Designing a minibinder against a Sphingobacteriaceae abasic site processing protein

The target is an abasic site processing protein from Sphingobacteriaceae, possibly a single domain of it.

Target sequence: MCYHAQQKASAKKLQNDFKRTMINTESYEEQHHSNGFSHKNFAVIANIEGVDALHLFNWGLIPFWVKTTSDARKLSNNTLNAKSETIFDLASFKTSISSKRCVIPLTGFYESRDIDGVKYPYFIYPRNSDYFLVGGIYSSWKNKDTDETIKTFSIITTPSNELMTQIHNVKQRMPLILKQSDVDTWIDPTLPRQSIIDLMQPHADEEMAAYTVSKDVNSSKVQSDRNDITTRIDYEGVSQFC

Starting binder sequence: ETKEDIIERENELFNELEEAAEADDEDPDDEDLAERADKLYSEYMDFLDKYFSEDNGDYLEEIFQ

Structure prediction before any mutation:
Amino acid sequence: MCYHAQQKASAKKLQNDFKRTMINTESYEEQHHSNGFSHKNFAVIANIEGVDALHLFNWGLIPFWVKTTSDARKLSNNTLNAKSETIFDLASFKTSISSKRCVIPLTGFYESRDIDGVKYPYFIYPRNSDYFLVGGIYSSWKNKDTDETIKTFSIITTPSNELMTQIHNVKQRMPLILKQSDVDTWIDPTLPRQSIIDLMQPHADEEMAAYTVSKDVNSSKVQSDRNDITTRIDYEGVSQFC
Amino acid sequence: ETKEDIIERENELFNELEEAAEADDEDPDDEDLAERADKLYSEYMDFLDKYFSEDNGDYLEEIFQ
Repeated sequence: MCYHAQQKASAKKLQNDFKRTMINTESYEEQHHSNGFSHKNFAVIANIEGVDALHLFNWGLIPFWVKTTSDARKLSNNTLNAKSETIFDLASFKTSISSKRCVIPLTGFYESRDIDGVKYPYFIYPRNSDYFLVGGIYSSWKNKDTDETIKTFSIITTPSNELMTQIHNVKQRMPLILKQSDVDTWIDPTLPRQSIIDLMQPHADEEMAAYTVSKDVNSSKVQSDRNDITTRIDYEGVSQFC
Repeated sequence: ETKEDIIERENELFNELEEAAEADDEDPDDEDLAERADKLYSEYMDFLDKYFSEDNGDYLEEIFQ
């Protein structure tokens, strides 16, 4: 499943590249590596009540009716990803997919290959662009403990393409990756259900590259949000795709 | 009890709770709506504690991820 992401681009670069203002820019932080279970904020493209902008969303969808921070964390640990195959059938996701879609521009993501019970993490990045445009869904939650309203998101996943089948060989999932030309359509809250389904297709291999990196990506004990986390590390008998 | 049965029950509880919460938000002075929403919230959170607090998270991966 897709739990490891990189958004390493300045707020200025994101705003220029996507021709959008970023809301709360002062709170934006670049991330070399984010584990989804740490529930960090990402810059996300969405059209919220007519405001088409870069917003800061928290990873892990929280339903609006959740009462406490403790209960919110329980739910958000389970909503980091939404499978495209069941997103319309699961109560947690069906309302959001209908009218609350978003795009998360990632500079890359991480996924592990299992070889004889050993996990080898890859950094996966776009060959010919600065970003994967990852499809997602969002919800709004008012935290009654803090009186703060936050937006939260899930990454949509699809079956793997040929490359990701080799890398993510156990679960064979990948993020939903959209074309640049489909971003405005995808975030339109009035997009019909069949059009949403048509856009949820696996990304082609030829636009992706990957190489192996430090196993620190998968560690709960080591700081992995650091500049050198994407330094290539070769492991004996483990192929590269770059 | 099968994984499909657990998923179906989770969906039913979630749907009922969401509908009750929406109704309560639309008419916040109706005490019957508030009581129903509170009851369903407790039932849903109890359901999660029963099925999603297991050390093995296979159901979590099957349902959401």

All structures and binding outcomes here are computational predictions, with no experiment behind them.

The first variant, F14L/N15Q/E61W, sharply reduces predicted binding and yields no reliable binding mode. In the starting design, Phe14 on the binder's first helix rests against target Pro63, Trp65, Ala91 and Ser92. Binder Asn15 hydrogen-bonds to target Lys94, and Glu61 on the third helix pairs with target Lys171. Shrinking the aromatic anchor and removing a salt bridge could both be costly, but their effects cannot be separated. The starting design remains the baseline.

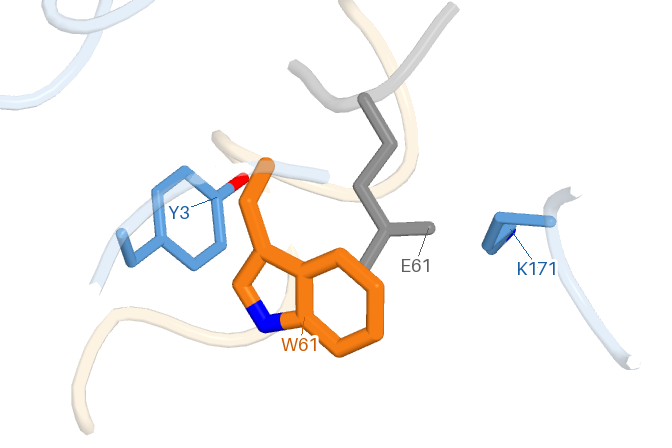
E61W near target Tyr3 and Lys171, with the variant laid onto the earlier pose; in the close-ups, old side chains are gray, new ones orange and target residues blue. Throughout, dashed lines are the polar contacts of just the one model drawn; the description keeps to bonds found in a majority of the models.

With L48Y, on the binder's second helix, the modelled interface improves. The leucine touches only target Leu75. Tyrosine keeps that contact, adds packing against target Lys74, and hydrogen-bonds to the Lys74 backbone and to target Asn78, although binder Met45 loses its contact with Leu75. A ring with a hydroxyl at its tip appears well suited to this partly greasy, partly polar stretch of target helix. L48Y enters the baseline.

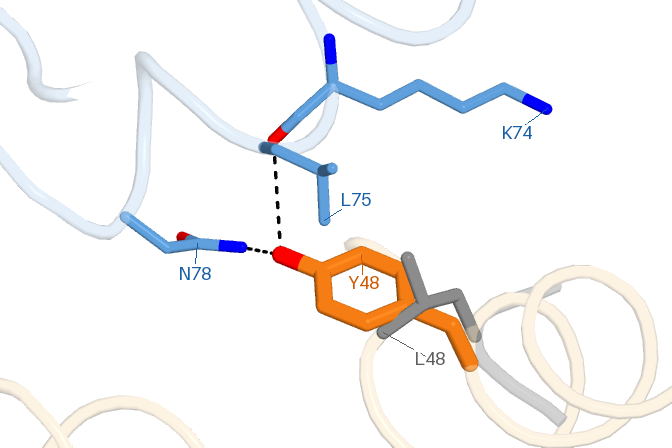
L48Y with target Lys74, Leu75 and Asn78.

F14Q/E22V/Y44Q makes predicted affinity fall steeply, and the binder docks differently. Binder Phe14 and Tyr44 both leave target Trp65, and the glutamines replacing them hydrogen-bond to target Ser92 and Asn78, respectively. Binder position 22 moves from target Phe64 to Tyr3 and Phe37. Replacing two rings with polar side chains probably removes the packing that holds the binder around the tryptophan.

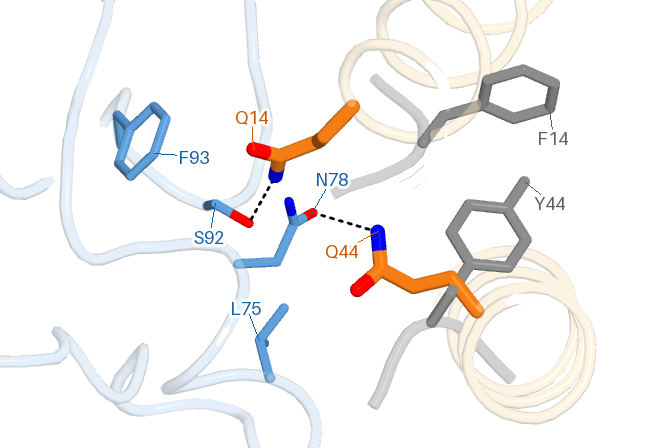
F14Q and Y44Q, with the old binder laid onto the new pose, near target Leu75, Asn78, Ser92 and Phe93.

The modelled interface also deteriorates badly with E18D/M45F/F64M. Binder Asp18 gives up target Phe64 for contacts with Trp65 and Ala91. Binder Phe45 spreads across target Asp71, Lys74 and Leu75, while binder Tyr44 slips from Trp65 to Leu75. On the third helix, binder position 64 abandons target Asn78 and Phe93 for Tyr3, Phe37 and Asn77. The new contacts evidently do not compensate for the old arrangement.

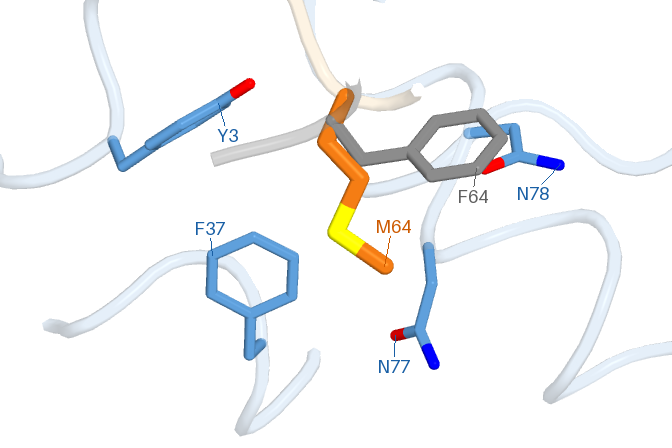
F64M, with the old binder laid onto the new pose, near target Tyr3, Phe37, Asn77 and Asn78.

E18D alone leaves predicted binding essentially unchanged. Binder Glu18 lies against target Phe64 and Trp65, whereas the shorter aspartate hydrogen-bonds to Trp65, and binder Glu22 loses touch with Phe64. The hydrogen bond may offset the lost packing. This points to M45F, F64M or the combination as the cause of the preceding loss. The baseline keeps Glu18.

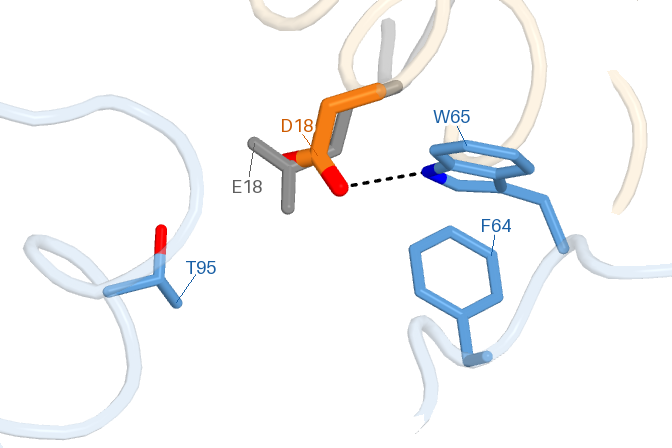
E18D with target Phe64, Trp65 and Thr95.

For F14I/A21L/Y41R, predicted affinity falls drastically and no dependable pose emerges. In the baseline, binder Tyr41 lies along target Trp65, Val66 and Lys67, hydrogen-bonding to the Lys67 backbone and to Asp71. Arginine would put a positive charge near that lysine, isoleucine lacks the broad face of binder Phe14, and leucine may crowd the spot where binder Ala21 meets target Phe64 and Trp65. Any of these could contribute.

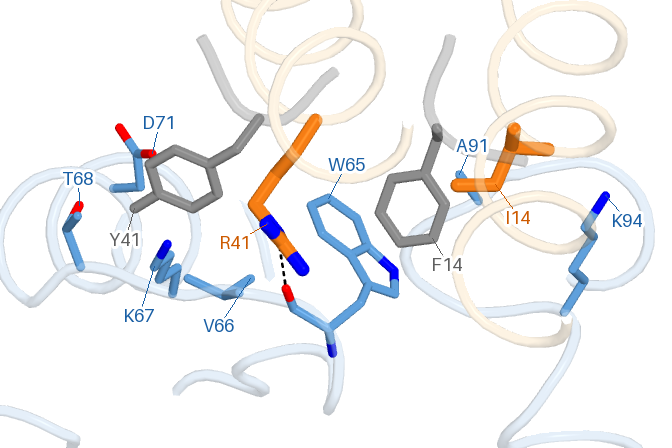
Y41R and F14I with target Trp65, Val66, Lys67, Thr68, Asp71, Ala91 and Lys94.

Predicted binding is reduced by Y41F/L60T/F64A, and the pose shifts. Lacking a hydroxyl, binder Phe41 makes neither of the tyrosine's hydrogen bonds and settles against target Asp71 and Lys74. The smaller residues at binder positions 60 and 64 let go of target Asn78 and, for position 64, Phe93. The first helix gains contacts with target Asp89 and Leu90, but binder Tyr44 loses Trp65. Weakening two helices' hold at once probably lets the binder slide.

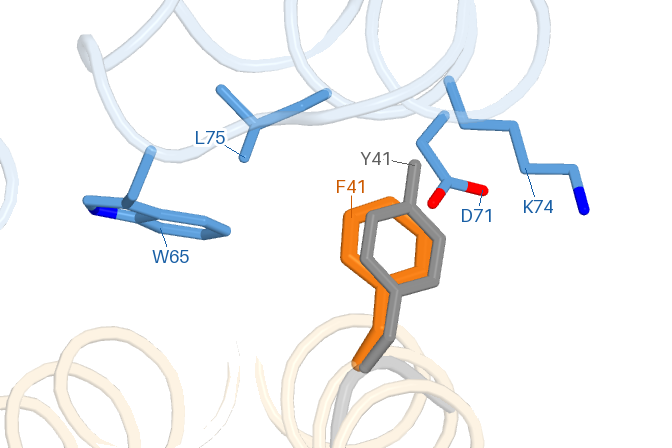
Y41F, with the old binder laid onto the new pose, near target Trp65, Asp71, Lys74 and Leu75.

L17I/A21G/F64Y makes no appreciable difference to predicted binding. Binder Ile17 meets target Trp65 as leucine does, while Gly21 only grazes target Phe64. Binder Tyr64 keeps the contacts with target Asn78 and Phe93 and adds Leu90, and binder Glu18 and Gln65 find new hydrogen bonds. These mostly conservative substitutions seem tolerated, though gains and losses may cancel. None is carried forward.

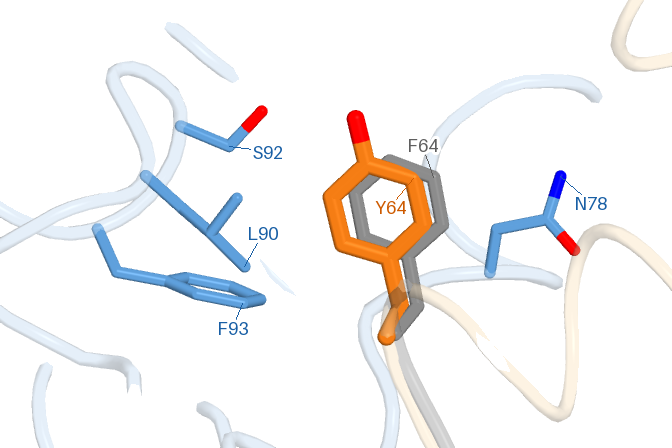
F64Y with target Asn78, Leu90, Ser92 and Phe93.

With F14N/E18G/Y41V, the modelled interface deteriorates severely, leaving no credible pose. All three original binder side chains touch target Trp65, and each replacement is smaller. Glycine may also destabilize the first helix. Every variant that replaces binder Phe14 has suffered a large loss, which suggests an anchoring role, although it is never replaced alone.

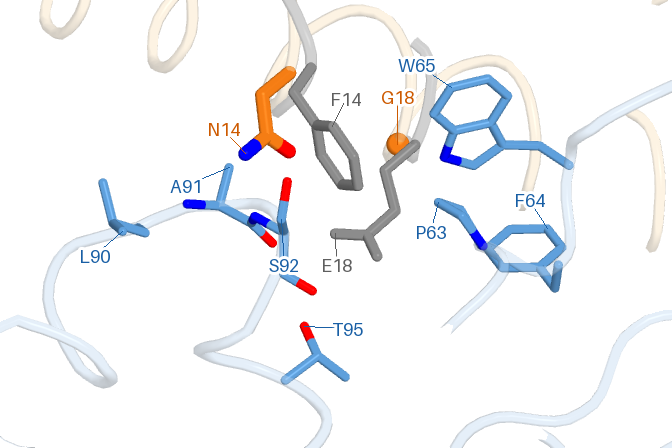
F14N and E18G, with the variant laid onto the earlier pose, near target Pro63, Phe64, Trp65, Leu90, Ala91, Ser92 and Thr95.

D32E leaves predicted affinity about level. Neither acid at this position on the binder's second helix makes a lasting target contact, so the extra methylene probably has nothing to act on.

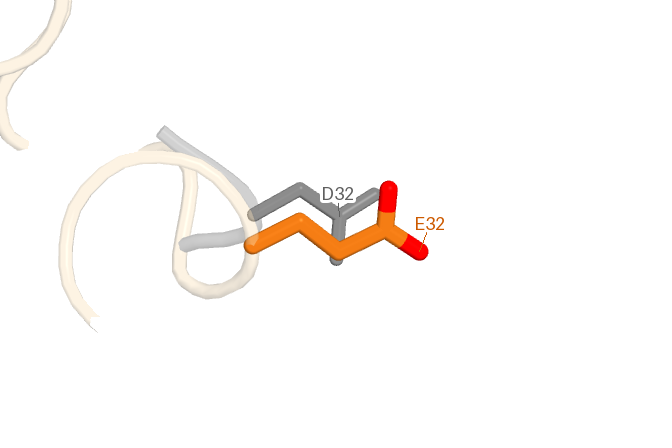
D32E, with no target residue close enough to draw.

Predicted binding is likewise unchanged by K50E. This second-helix position is also out of contact before and after, which probably explains why even a charge reversal is tolerated. Neither D32E nor K50E is kept.

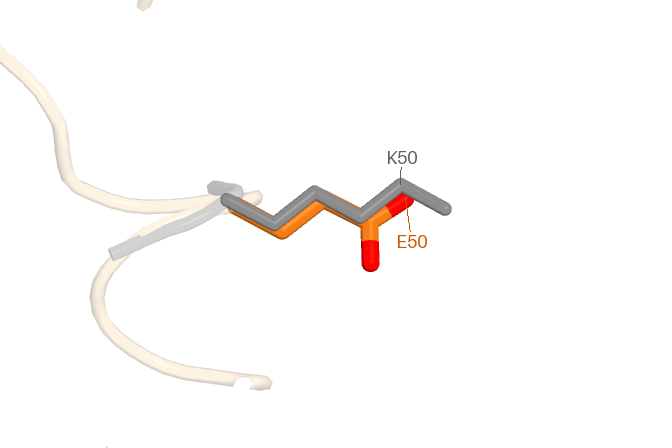
K50E, with no target residue near enough to show.

After N15D, the modelled interface is neither better nor worse. In the current baseline, binder Asn15 only brushes target Ala91 and Lys94, whereas aspartate forms a salt bridge with that lysine. The charges match, but such a pair may gain little once the cost of shedding water is paid. The baseline stays as it is.

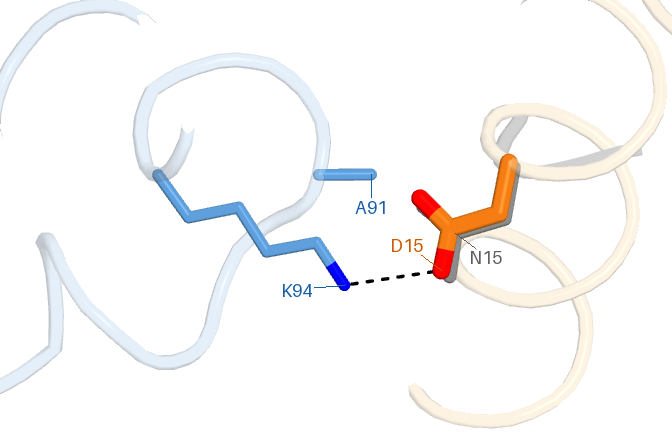
N15D with target Ala91 and Lys94.

Predicted affinity rises with K3V/N15D/A37Y. Binder position 3 stays clear of the target, and Asp15 again pairs with target Lys94. On the second helix, where Ala37 makes no persistent contact, tyrosine lies against target Lys67 and hydrogen-bonds to the Trp65 backbone and Lys144. Binder Ile7, Glu10 and Asn11 also gain contacts with target Leu90, Ala91 and Lys94, respectively. Since N15D alone is neutral, Tyr37 is a plausible contributor, but no variant isolates it. All three substitutions join L48Y in the baseline.

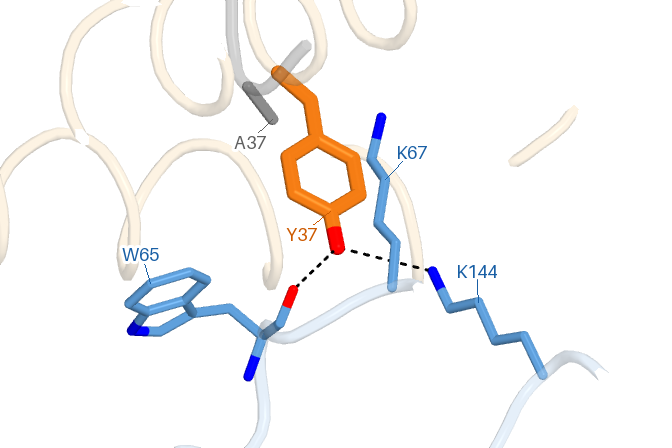
A37Y with target Trp65, Lys67 and Lys144.

E22R has no clear effect on predicted binding and is not kept. Glutamate and arginine at this first-helix position both lean on target Phe64, suggesting that the contact relies on the side chain's hydrocarbon stem more than its charge.

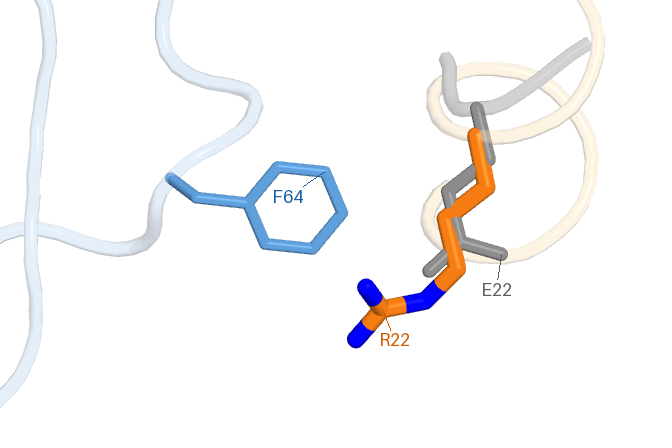
E22R with target Phe64.

The modelled interface deteriorates with I7R/E18D/E19A. Binder Arg7 still touches target Leu90, and position 19 remains out of contact, but Asp18 moves from target Phe64 to Trp65. Binder Glu10, Asn11 and Tyr41 lose interactions with target Ala91, Lys94 and Asp71, respectively. New contacts from binder Tyr48 and Gln65 apparently do not make up for a looser first helix.

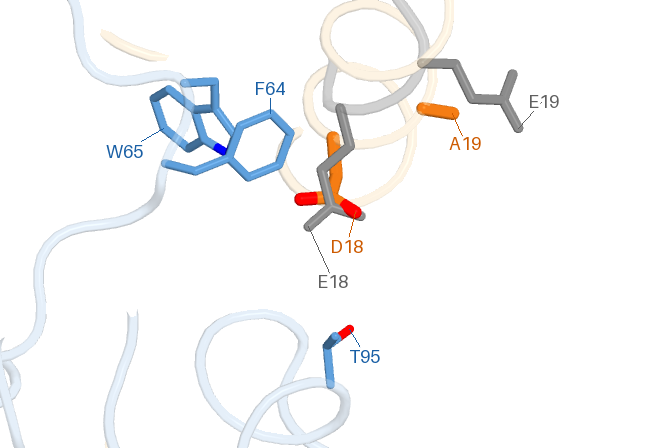
E18D and E19A near target Phe64, Trp65 and Thr95.

With E22R/G57P/L60A, predicted affinity holds roughly steady. Binder Arg22 again rests on target Phe64, Pro57 stays away from the target, and Ala60 retains only a trace of leucine's contact with target Asn78. Other contacts come and go without net effect. Binder Leu60 therefore looks dispensable here, hinting that Y41F or F64A matters more in Y41F/L60T/F64A. The baseline is retained.

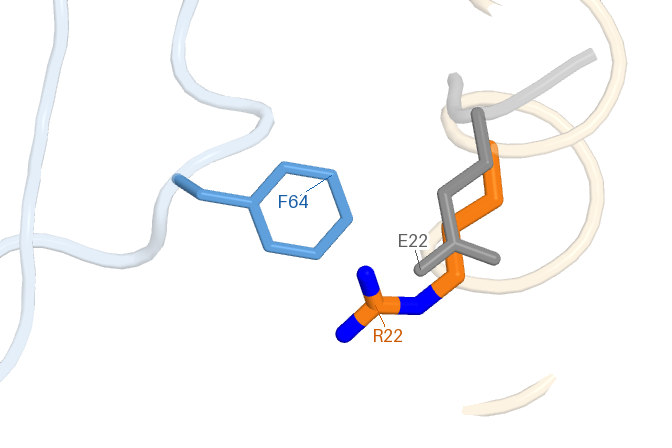
E22R beside target Phe64.

Tried alone on the current baseline, E18D reduces predicted binding. Binder Asp18 still touches target Phe64, but binder Glu22 loses that ring, and the hydrogen bond to target Trp65 seen on the earlier baseline does not appear. The lost packing may now go uncompensated, though the contacts explain the difference only in part. A substitution that is neutral in one design can be costly in a close relative.

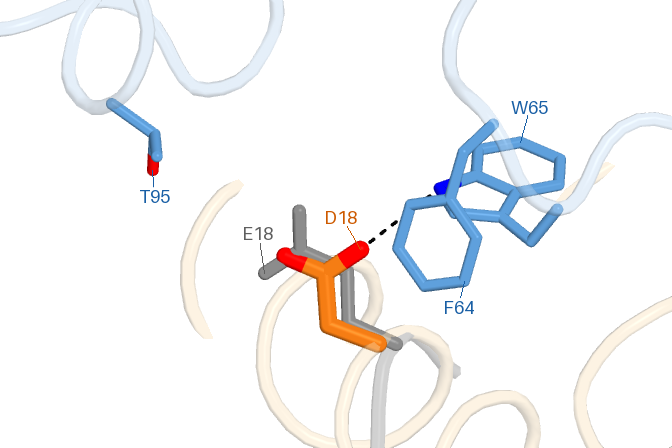
E18D beside target Phe64, Trp65 and Thr95.

I7R/E18I/I63Y brings a large fall in predicted affinity. Binder Ile18 touches both target Phe64 and Trp65, and Tyr63 keeps isoleucine's contact with target Leu90, while Arg7 shifts from Leu90 to Asp89. Binder Phe14 loses target Pro63 and Ser92 and picks up Lys94, and binder Asn11 loses its packing against Ala91. Displacement of the Phe14 anchor may underlie the decline, but no single substitution can be blamed.

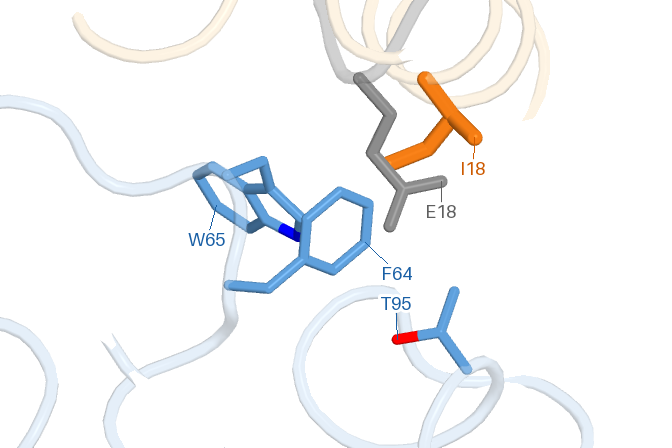
E18I with target Phe64, Trp65 and Thr95.

The best design overall carries K3V/N15D/A37Y/L48Y. Its interface is modelled with confidence, and its predicted binding is greatly improved over the start.

Final binder sequence: ETVEDIIERENELFDELEEAAEADDEDPDDEDLAERYDKLYSEYMDFYDKYFSEDNGDYLEEIFQ

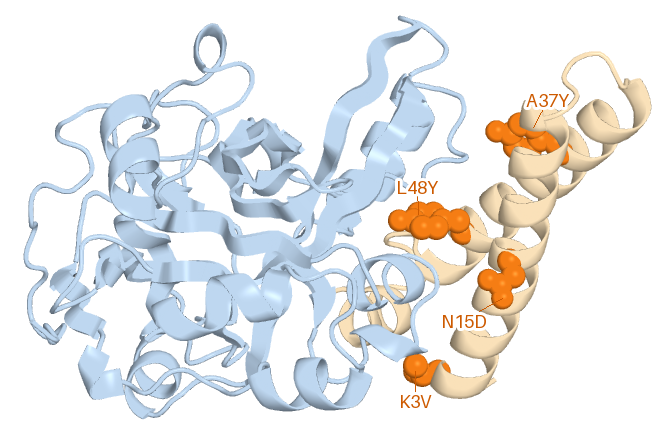
The whole final complex, with the target pale blue, the binder pale orange and side chains that differ from the start as orange spheres.

The predictions favor a binder that surrounds target Trp65 and its neighbor Phe64. That calls for aromatic rings at binder positions 14, 41 and 44, aliphatic side chains at 17 and 45, a small residue at 21, and glutamate in preference to aspartate at 18. Tyrosine suits places where packing and hydrogen bonding are both available: binder positions 37 and 41 along target Trp65 to Lys67, and position 48, the only improvement traced to a single substitution, against target Lys74, Leu75 and Asn78. An aromatic residue at binder position 64 covers target Phe93, and isoleucines at 7 and 63 meet target Leu90.

Around this core, binder acids at 15, 38, 49 and 61 pair with target Lys94, Lys67, Lys74 and Lys171, respectively, although adding the first of these alone brings no predicted gain. Binder positions 22, 32, 50, 57 and 60 tolerate change. The predictions argue against smaller or nonaromatic replacements for the binder's interface rings, and against arginine at position 7, with the caution that these appear only alongside other substitutions.